# Shaping a minibinder against a RiboL-PSP-HEPN protein

The surface this binder covers is mostly helical, edged by a few loops and the start of the target's chain. It belongs to a RiboL-PSP-HEPN domain-containing protein from Alphaproteobacteria, and the sequence shown may be a single domain of that protein. The minibinder has 91 residues.

Target sequence: MPADIETFYASHKAVVDFLIANEQPSFASDTNNNFRRSLVLAIASSFEHEISGIIAEIPRVHANANPIVVGLVEQKVIPRQYHTYFDWEKKNANKFFAMFGSEYAELAKSRVAADGDLDQAVKDFLALGDTRNRLVHLDYVNFDIEKTPDDIIAMYRSARKFVGFLRETLLKAADGDTEVEPAAAT

Starting binder: MVKIKSIEVGDFLGEGEAEYKGKKISVHMVFFNDDGNIMYQPYLAVVNGIPMPVSKEILAKRNLSPLDKAIKEVGEEAVEAYKKYLEEKRR

Backbone model:
């Protein structure tokens, strides 16, 4: 079983190559067409898992794993809420940034404005999520993904910068604090 | 009747192995969340080492072959294992 999106993508290309090499071009074509949908769903699920995991870690990093704060986050902030965190049709993640207060929102907006690659990563992240939402909520048979698997994986690689940015800015403890209290001490 | 041999799940991918009428089946899938409902999208089925067509659309058809029914059962068992995996991660 693949462990990540890159390995998942590589294993799919190997299956398509195998089918072509064994003179199954119709099956290879169908497999590759189906893979676009599976790849978008996998990417979106991976990001949902990672971002929900980032949010779940916030009480540990910033609130000393206080069980009331952990409970609030795990019971009200995360379950069934992920898709409400973003305006998927927009070109910015400002709705998400605002969840963490005005100071964080100003930091995040300033960083995106100053970094063209990060700005593109936000756009690619939102576009992938919008595509996923259309797959889940519209007639799946009538919704066509025009991007190739290579285009989709390129958008994923760009969008990784946004997820990395969230991890860096939301989970960065004050210097030195995290190393003083390892998990084994609690 | 399909006999489940193993289910392996990760954060967003799953794999089920089974036997059906002497044939070895593996089903590979993506898990996703639809408003709190855990769903799956199968993307690869292998029967006796040979890749077979599979998708959510194929498995949604009314007149499934017995083999496609077995594949669907593997997918459904993997979803249940994935739900347990998610619950255990939240403890």
């Amino acid at each position: 079983m693949p462990a990540d999106i890159e390995t998942f993508y590589a294993s799919h290309k190997a299956v398509v190559d195998f089918l072509i090499a064994n003179e199954q071009p119709s099956f290879a074509s169908d497999t590759n067409n189906n893979f676009r949908r599976s790849l978008v769903l996998a990417i979106a699920s991976s990001f949902e898992h990672e971002i929900s995991g980032i949010i779940a870690e916030i009480p540990r990093v910033h609130a000393n794993a206080n069980p009331i704060v952990v409970g609030l986050v795990e019971q009200k902030v995360i379950p069934r809420q992920y898709h409400t965190y973003f305006d998927w049709e927009k070109k910015n993640a400002n709705k998400f940034f605002a969840m963490f207060g005005s100071e964080y929102a100003e930091l995040a907006k300033s960083r995106v404005a100053a970094d063209g690659d990060l700005d593109q990563a936000v756009k690619d992240f939102l576009a992938l999520g919008d595509t996923r939402n259309r797959l889940v909520h519209l007639d799946y048979v009538n919704f066509d993904i025009e991007k190739t698997p290579d285009d989709i994986i390129a958008m994923y690689r760009s969008a990784r910068k946004f997820v990395g940015f969230l991890r860096e800015t939301l989970l960065k403890a004050a210097d030195g604090d995290t190393e003083v209290e390892p998990a084994a001490a609690t | 009747m399909v006999k489940i041999k193993s289910i392996e799940v990760g954060d967003f991918l799953g794999e089920g192995e089974a036997e059906y009428k002497g044939k070895k089946i593996s089903v590979h899938m993506v898990f996703f969340n639809d408003d709190g409902n855990i769903m799956y999208q199968p993307y690869l089925a292998v029967v006796n080492g040979i890749p077979m067509p599979v998708s959510k659309e194929i498995l949604a058809k009314r007149n499934l072959s017995p083999l496609d029914k077995a594949i669907k059962e593997v997918g459904e068992e993997a979803v249940e294992a994935y739900k347990k995996y998610l619950e255990e991660k939240r403890r």

All structures and binding effects here are computed, and none has been checked by experiment. Each trial makes one or two substitutions in the reference, meaning the best design so far, and is judged against it. The starting binder is the first reference.

## Trial 1: E8D

What does E8D do to the binder's affinity for the target? Nothing meaningful; predicted affinity holds steady. Binder E8, on the first strand, rests against target M1. Aspartate keeps the negative charge but is one carbon shorter and only grazes that methionine, which suggests the contact is worth little. The reference keeps E8.

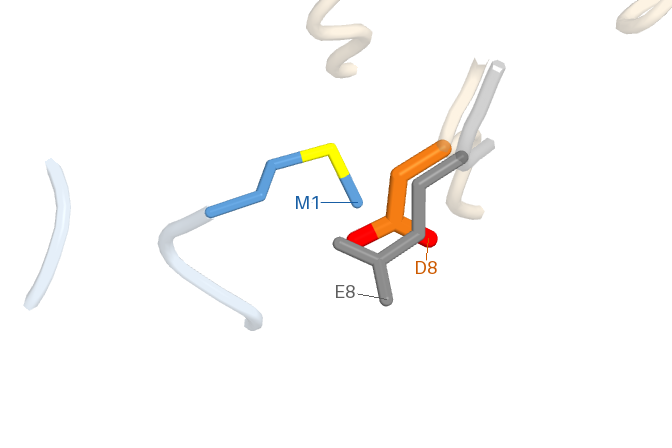
E8D beside target M1, with the old side chain in gray, the new one in orange and target residues in blue. These views use one predicted model apiece and draw its polar contacts as dashes; a bond that most other predictions lack is treated as absent in the text.

## Trial 2: F12H and G36I

How would you characterise the joint effect of F12H and G36I on binding? Strongly unfavourable: modelled binding suffers badly. Binder F12, in a loop, lies against target D4, I5, A42, S45 and S46. The more polar histidine keeps only the last three. In another loop, binder G36 brushes target R80, whereas isoleucine finds no stable partner. Binder Q41 also loses target S38.

Lost nonpolar packing at position 12 could be responsible, as could replacing a flexible glycine with a branched residue. The two cannot be separated here, and neither is kept.

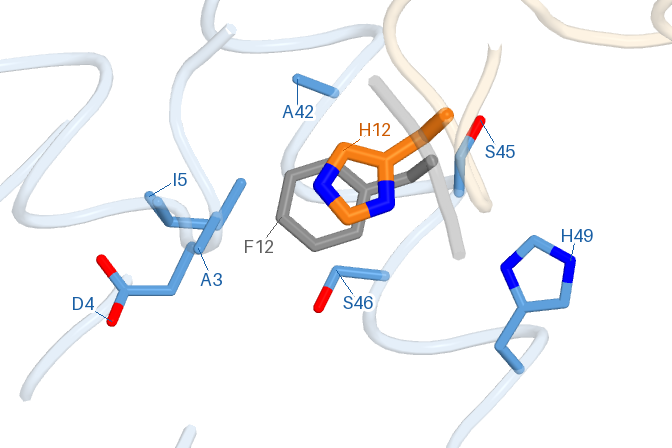
F12H with nearby target residues, including D4, I5, A42, S45 and S46.

## Trial 3: E8R

Which direction does affinity for the target move with E8R? Nowhere; in the prediction it stays put. Arginine reverses the charge at binder position 8 and makes only glancing contact with target M1. Elsewhere, binder K56 settles against target R37, a like charge, and binder Q41 leaves target S38. The sign of the charge at position 8 seems unimportant, and the reference stands.

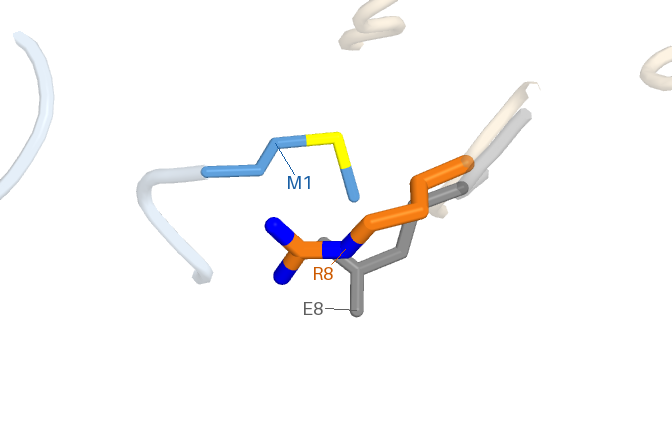
E8R next to target M1.

## Trial 4: E8A

Is this binder improved by E8A? It appears not; computed binding is about the same. Alanine cuts the side chain back to a methyl group that hardly reaches target M1, and binder Q41 again slips off target S38. With shortening, charge reversal and truncation all tolerated, binder position 8 looks peripheral. E8 stays.

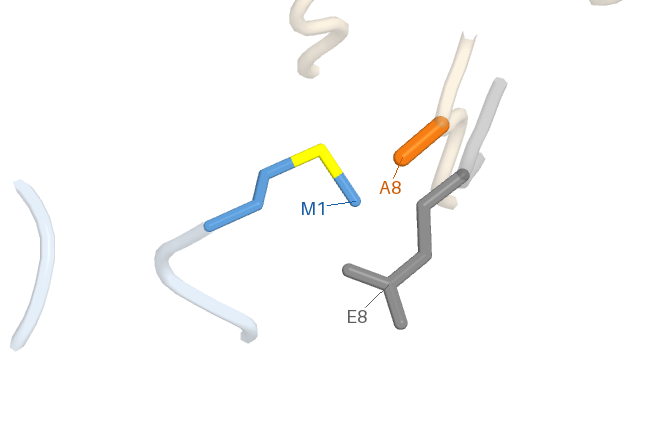
E8A alongside target M1.

## Trial 5: D35S

What does D35S do to affinity? Very little, by the prediction. Binder D35 sits in a loop and has a backbone hydrogen bond with target R80, while the small, uncharged serine makes no lasting contact with the target. Neither that bond nor the negative charge seems essential, perhaps because water readily replaces polar partners near an interface's edge. D35S is not adopted.

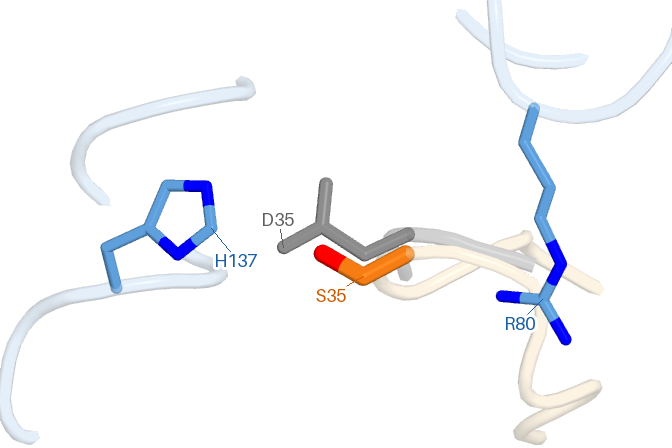
D35S with target R80 and H137.

## Trial 6: E15V

What sort of effect does E15V have on binding? A neutral one: modelled binding is essentially unaltered. Binder E15, on the second strand, lies against target M1 and hydrogen-bonds to its backbone. Valine keeps the packing, but its hydrocarbon side chain cannot form the bond. Binder Q41 loses target S38 as well. The hydrogen bond appears dispensable, and the reference is unchanged.

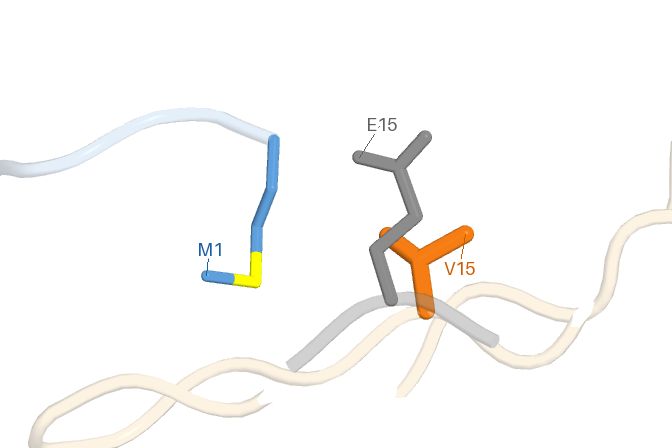
E15V near target M1.

## Trial 7: V30P

Which way does affinity move with V30P? Steeply downward, in the prediction. Binder V30, on the third strand, nestles against target S38, L41 and A42, and proline loses L41. Binder L13 also leaves target M1 and binder Q41 leaves target S38, while binder Y43 and P51 pick up target F35 and V15, respectively.

Proline has no backbone NH and fits poorly within most strands. It probably distorts this one just before binder F31, whose backbone hydrogen-bonds with target S45. V30 is retained.

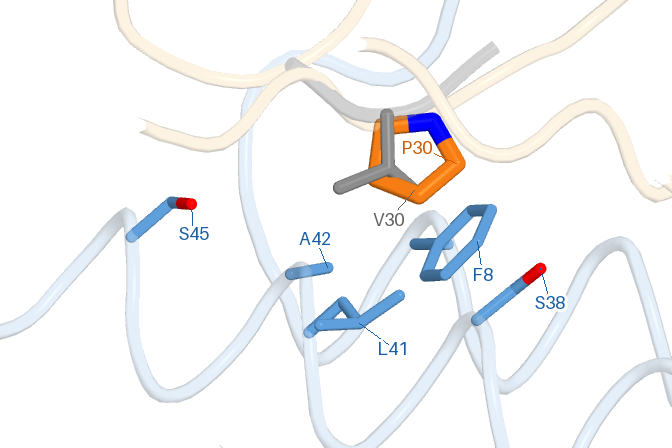
V30P among target F8, S38, L41, A42 and S45.

## Trial 8: E15K

Does E15K improve the binder? Apparently not; predicted binding scarcely changes. Like valine, lysine at binder position 15 still touches target M1 but gives up the hydrogen bond. Farther away, binder K56 gains a salt bridge with target D144 while pressing against the like-charged target R37, and binder Q41 loses target S38. Position 15 seems to accept acidic, basic and nonpolar side chains alike. E15 remains.

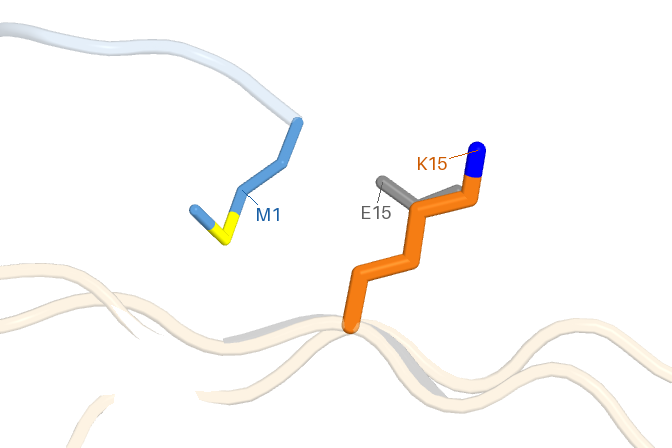
E15K beside target M1.

## Trial 9: F12L

What does F12L do to the binder's affinity? Nothing of note; the computed affinity holds. Leucine at binder position 12 keeps target I5, S45 and S46 but loses D4 and A42. Binder D11 stops packing against target H49, and binder Q41 against target S38. An aromatic ring is apparently unnecessary here, since a smaller nonpolar side chain does about as well. The reference keeps F12.

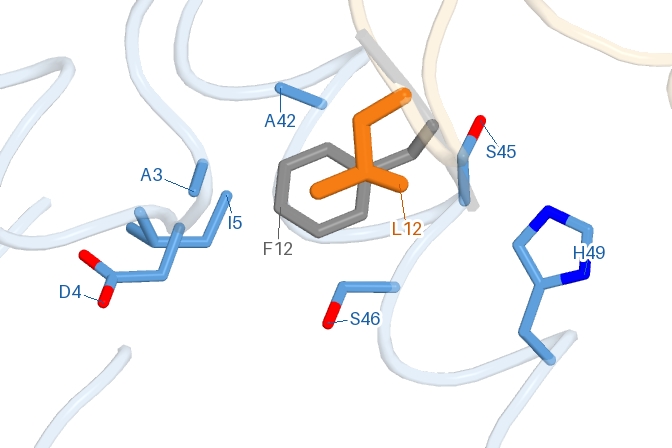
F12L and its target neighbours, including D4, I5, A42, S45, S46 and H49.

## Trial 10: F31L

How is the effect of F31L best described? As neutral: predicted binding stays level. Binder F31, on the third strand, meets the target through a backbone hydrogen bond with S45, and leucine preserves it. Binder D34 gains a salt bridge with target R132 and binder Q41 loses target S38, with no evident net benefit. This position seems to serve the interface through its main chain. F31L is set aside.

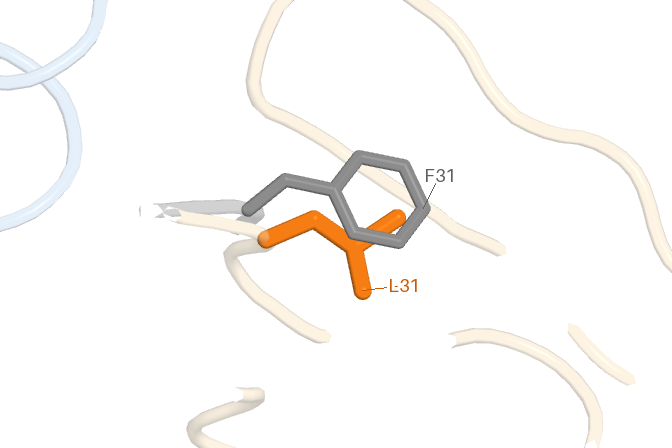
F31L, with no target residue near enough to be drawn.

## Trial 11: F12E

In which direction does F12E move affinity? Far downward, according to the model. Of the five target residues that binder F12 touches, glutamate holds only S46, and binder Q41 loses target S38. A carboxylate is costly to strip of water and suits the nonpolar target I5 and A42 poorly. It may also be repelled by target D4. The substitution is dropped.

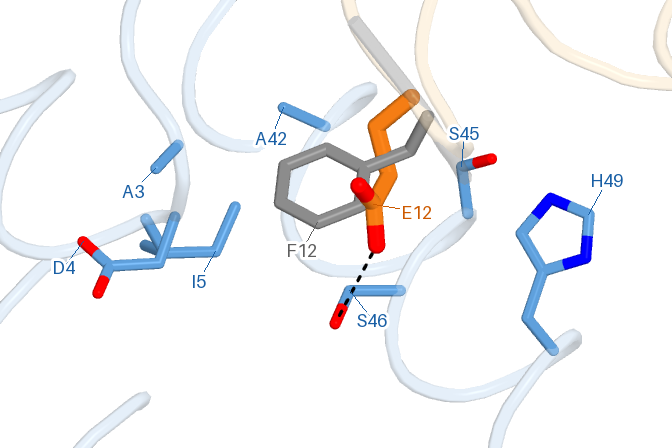
F12E with target residues including D4, I5, A42, S45 and S46.

## Trial 12: F12V

Is the binder improved by F12V? It appears so; predicted binding is stronger. Valine at binder position 12 sits against target A42, S45 and S46, giving up D4 and I5. Binder Q41 loses target S38, a change seen with such varied outcomes that it explains little.

Histidine touches the same three residues in trial 2, so the contacts alone do not account for the gain. A compact, nonpolar side chain may simply fit this helix surface more comfortably. F12V enters the reference.

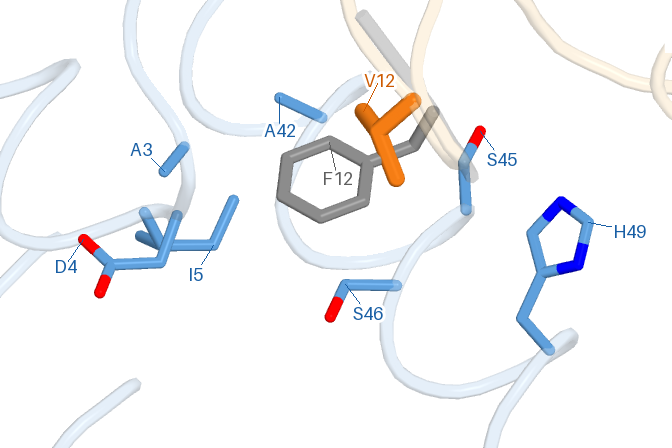
F12V near target D4, I5, A42, S45, S46 and H49.

## Trial 13: L86Y

What does L86Y do to affinity for the target? It lowers the predicted affinity. Binder L86, on the helix, only skims target H49, whereas tyrosine packs against it. Binder Q41 and the backbone of binder P42 also gain hydrogen bonds with target N34. These added contacts do not explain the decline, though the larger ring might disturb how the binder's helix sits. The reference keeps L86.

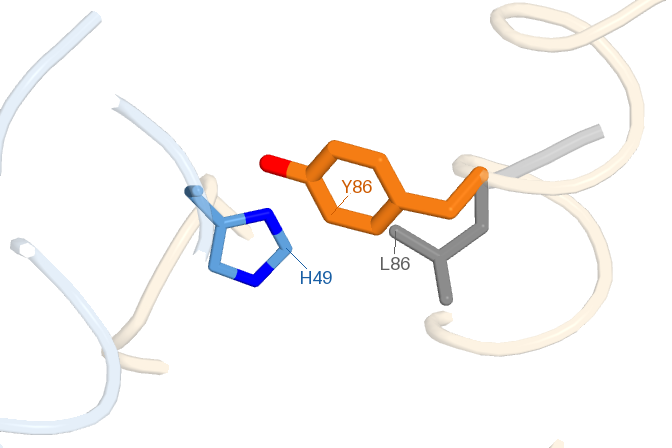
L86Y next to target H49.

## Trial 14: L13F and E57N

What kind of effect do L13F and E57N have together? A favourable one: modelled binding improves. Binder L13, on the second strand, touches target M1, P2 and F8. Phenylalanine keeps these and adds I5 and A42, spanning more of a hydrophobic patch. At binder loop position 57, asparagine removes a negative charge and touches target V141 just as glutamate does. Binder V30 loses target S38.

The broader packing is a plausible cause, but neither substitution is tested alone, so the gain belongs to the pair. Both join F12V in the reference.

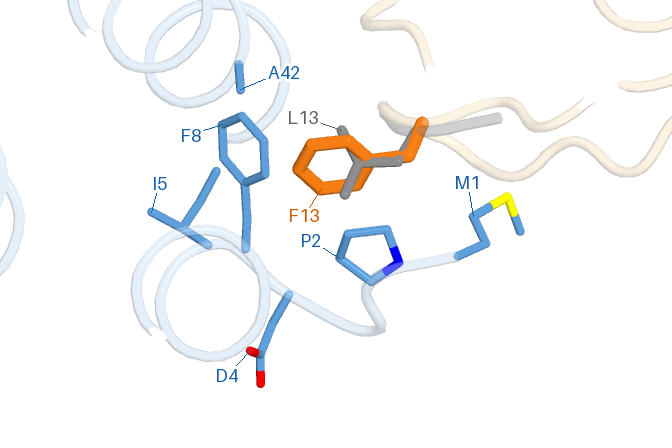
L13F among target M1, P2, D4, I5, F8 and A42.

## Trial 15: Y43S

Where does affinity go with Y43S? Upward, in the prediction. Binder Y43, on the fourth strand, lies against target F8 and S38. Serine keeps F8, loses S38, hydrogen-bonds to target H12 and makes a backbone hydrogen bond with target N34. Around it, binder Q41 bonds to target N34, binder V30 reaches target F8, and binder F13 reaches target D4. Binder K56 moves away from the like-charged target R37.

Removing the bulky ring may let the strand settle closer, with a small hydroxyl group placed to meet the histidine. Y43S is carried forward.

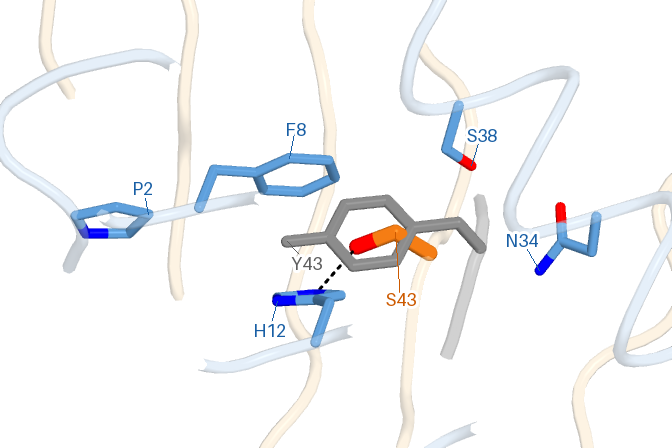
Y43S with target P2, F8, H12, N34 and S38.

## Trial 16: S55I

Does S55I make this a better binder? It appears not; predicted binding worsens. Binder S55, in a loop, lightly touches target D30 and N34, and isoleucine brushes only N34. Hydrogen bonds from binder Q41 and P42 to target N34 disappear, as does the one from binder S43 to target H12. Binder D35 regains its backbone bond with target R80. A bulky, nonpolar residue probably unsettles this polar part of the interface. S55 stays.

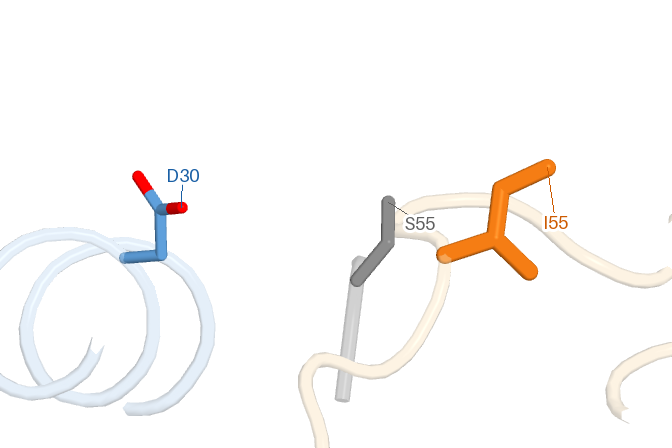
S55I near target D30.

## The resulting design

The best design overall is the one from trial 15, carrying F12V, L13F, Y43S and E57N. It is predicted to bind far better than the starting binder, and its interface is modelled with confidence.

Final binder: MVKIKSIEVGDVFGEGEAEYKGKKISVHMVFFNDDGNIMYQPSLAVVNGIPMPVSKNILAKRNLSPLDKAIKEVGEEAVEAYKKYLEEKRR

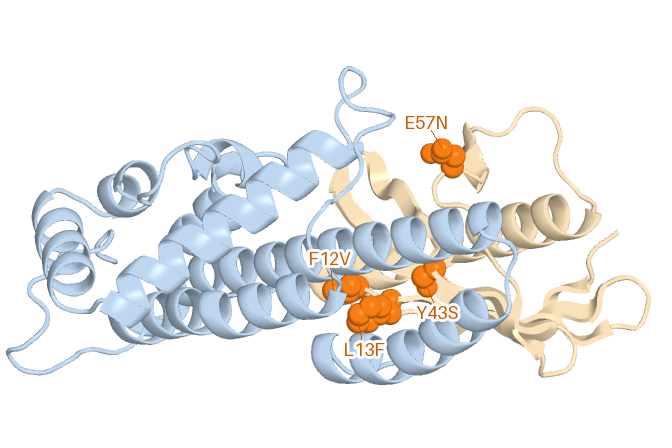
The whole final complex, with the target in pale blue, the binder in pale orange and side chains that differ from the start as orange spheres.

## What does this target want from a binder?

The predictions favor nonpolar side chains of the right size over the patch formed by target I5, F8, L41 and A42. Compact valine does best at binder position 12, and valine suits position 30. Phenylalanine at 13 covers the patch broadly, although its benefit is seen only together with N57. Binder F32, never varied, covers target L41 and V136, and its strand makes backbone hydrogen bonds with target S45 and R132.

Near target H12 and N34, the models favor small polar residues: serine over tyrosine at binder position 43, and serine over isoleucine at 55. Binder Q41, P42, S43 and V54 all hydrogen-bond with target N34 in the final model. Binder positions 8, 15, 31 and 35 tolerate the substitutions tried but gain nothing from them.

The predictions argue against glutamate at binder position 12, proline at 30, isoleucine at 55, tyrosine at 86, and the pairing of F12H with G36I. They reward a good fit more reliably than they reward extra contacts.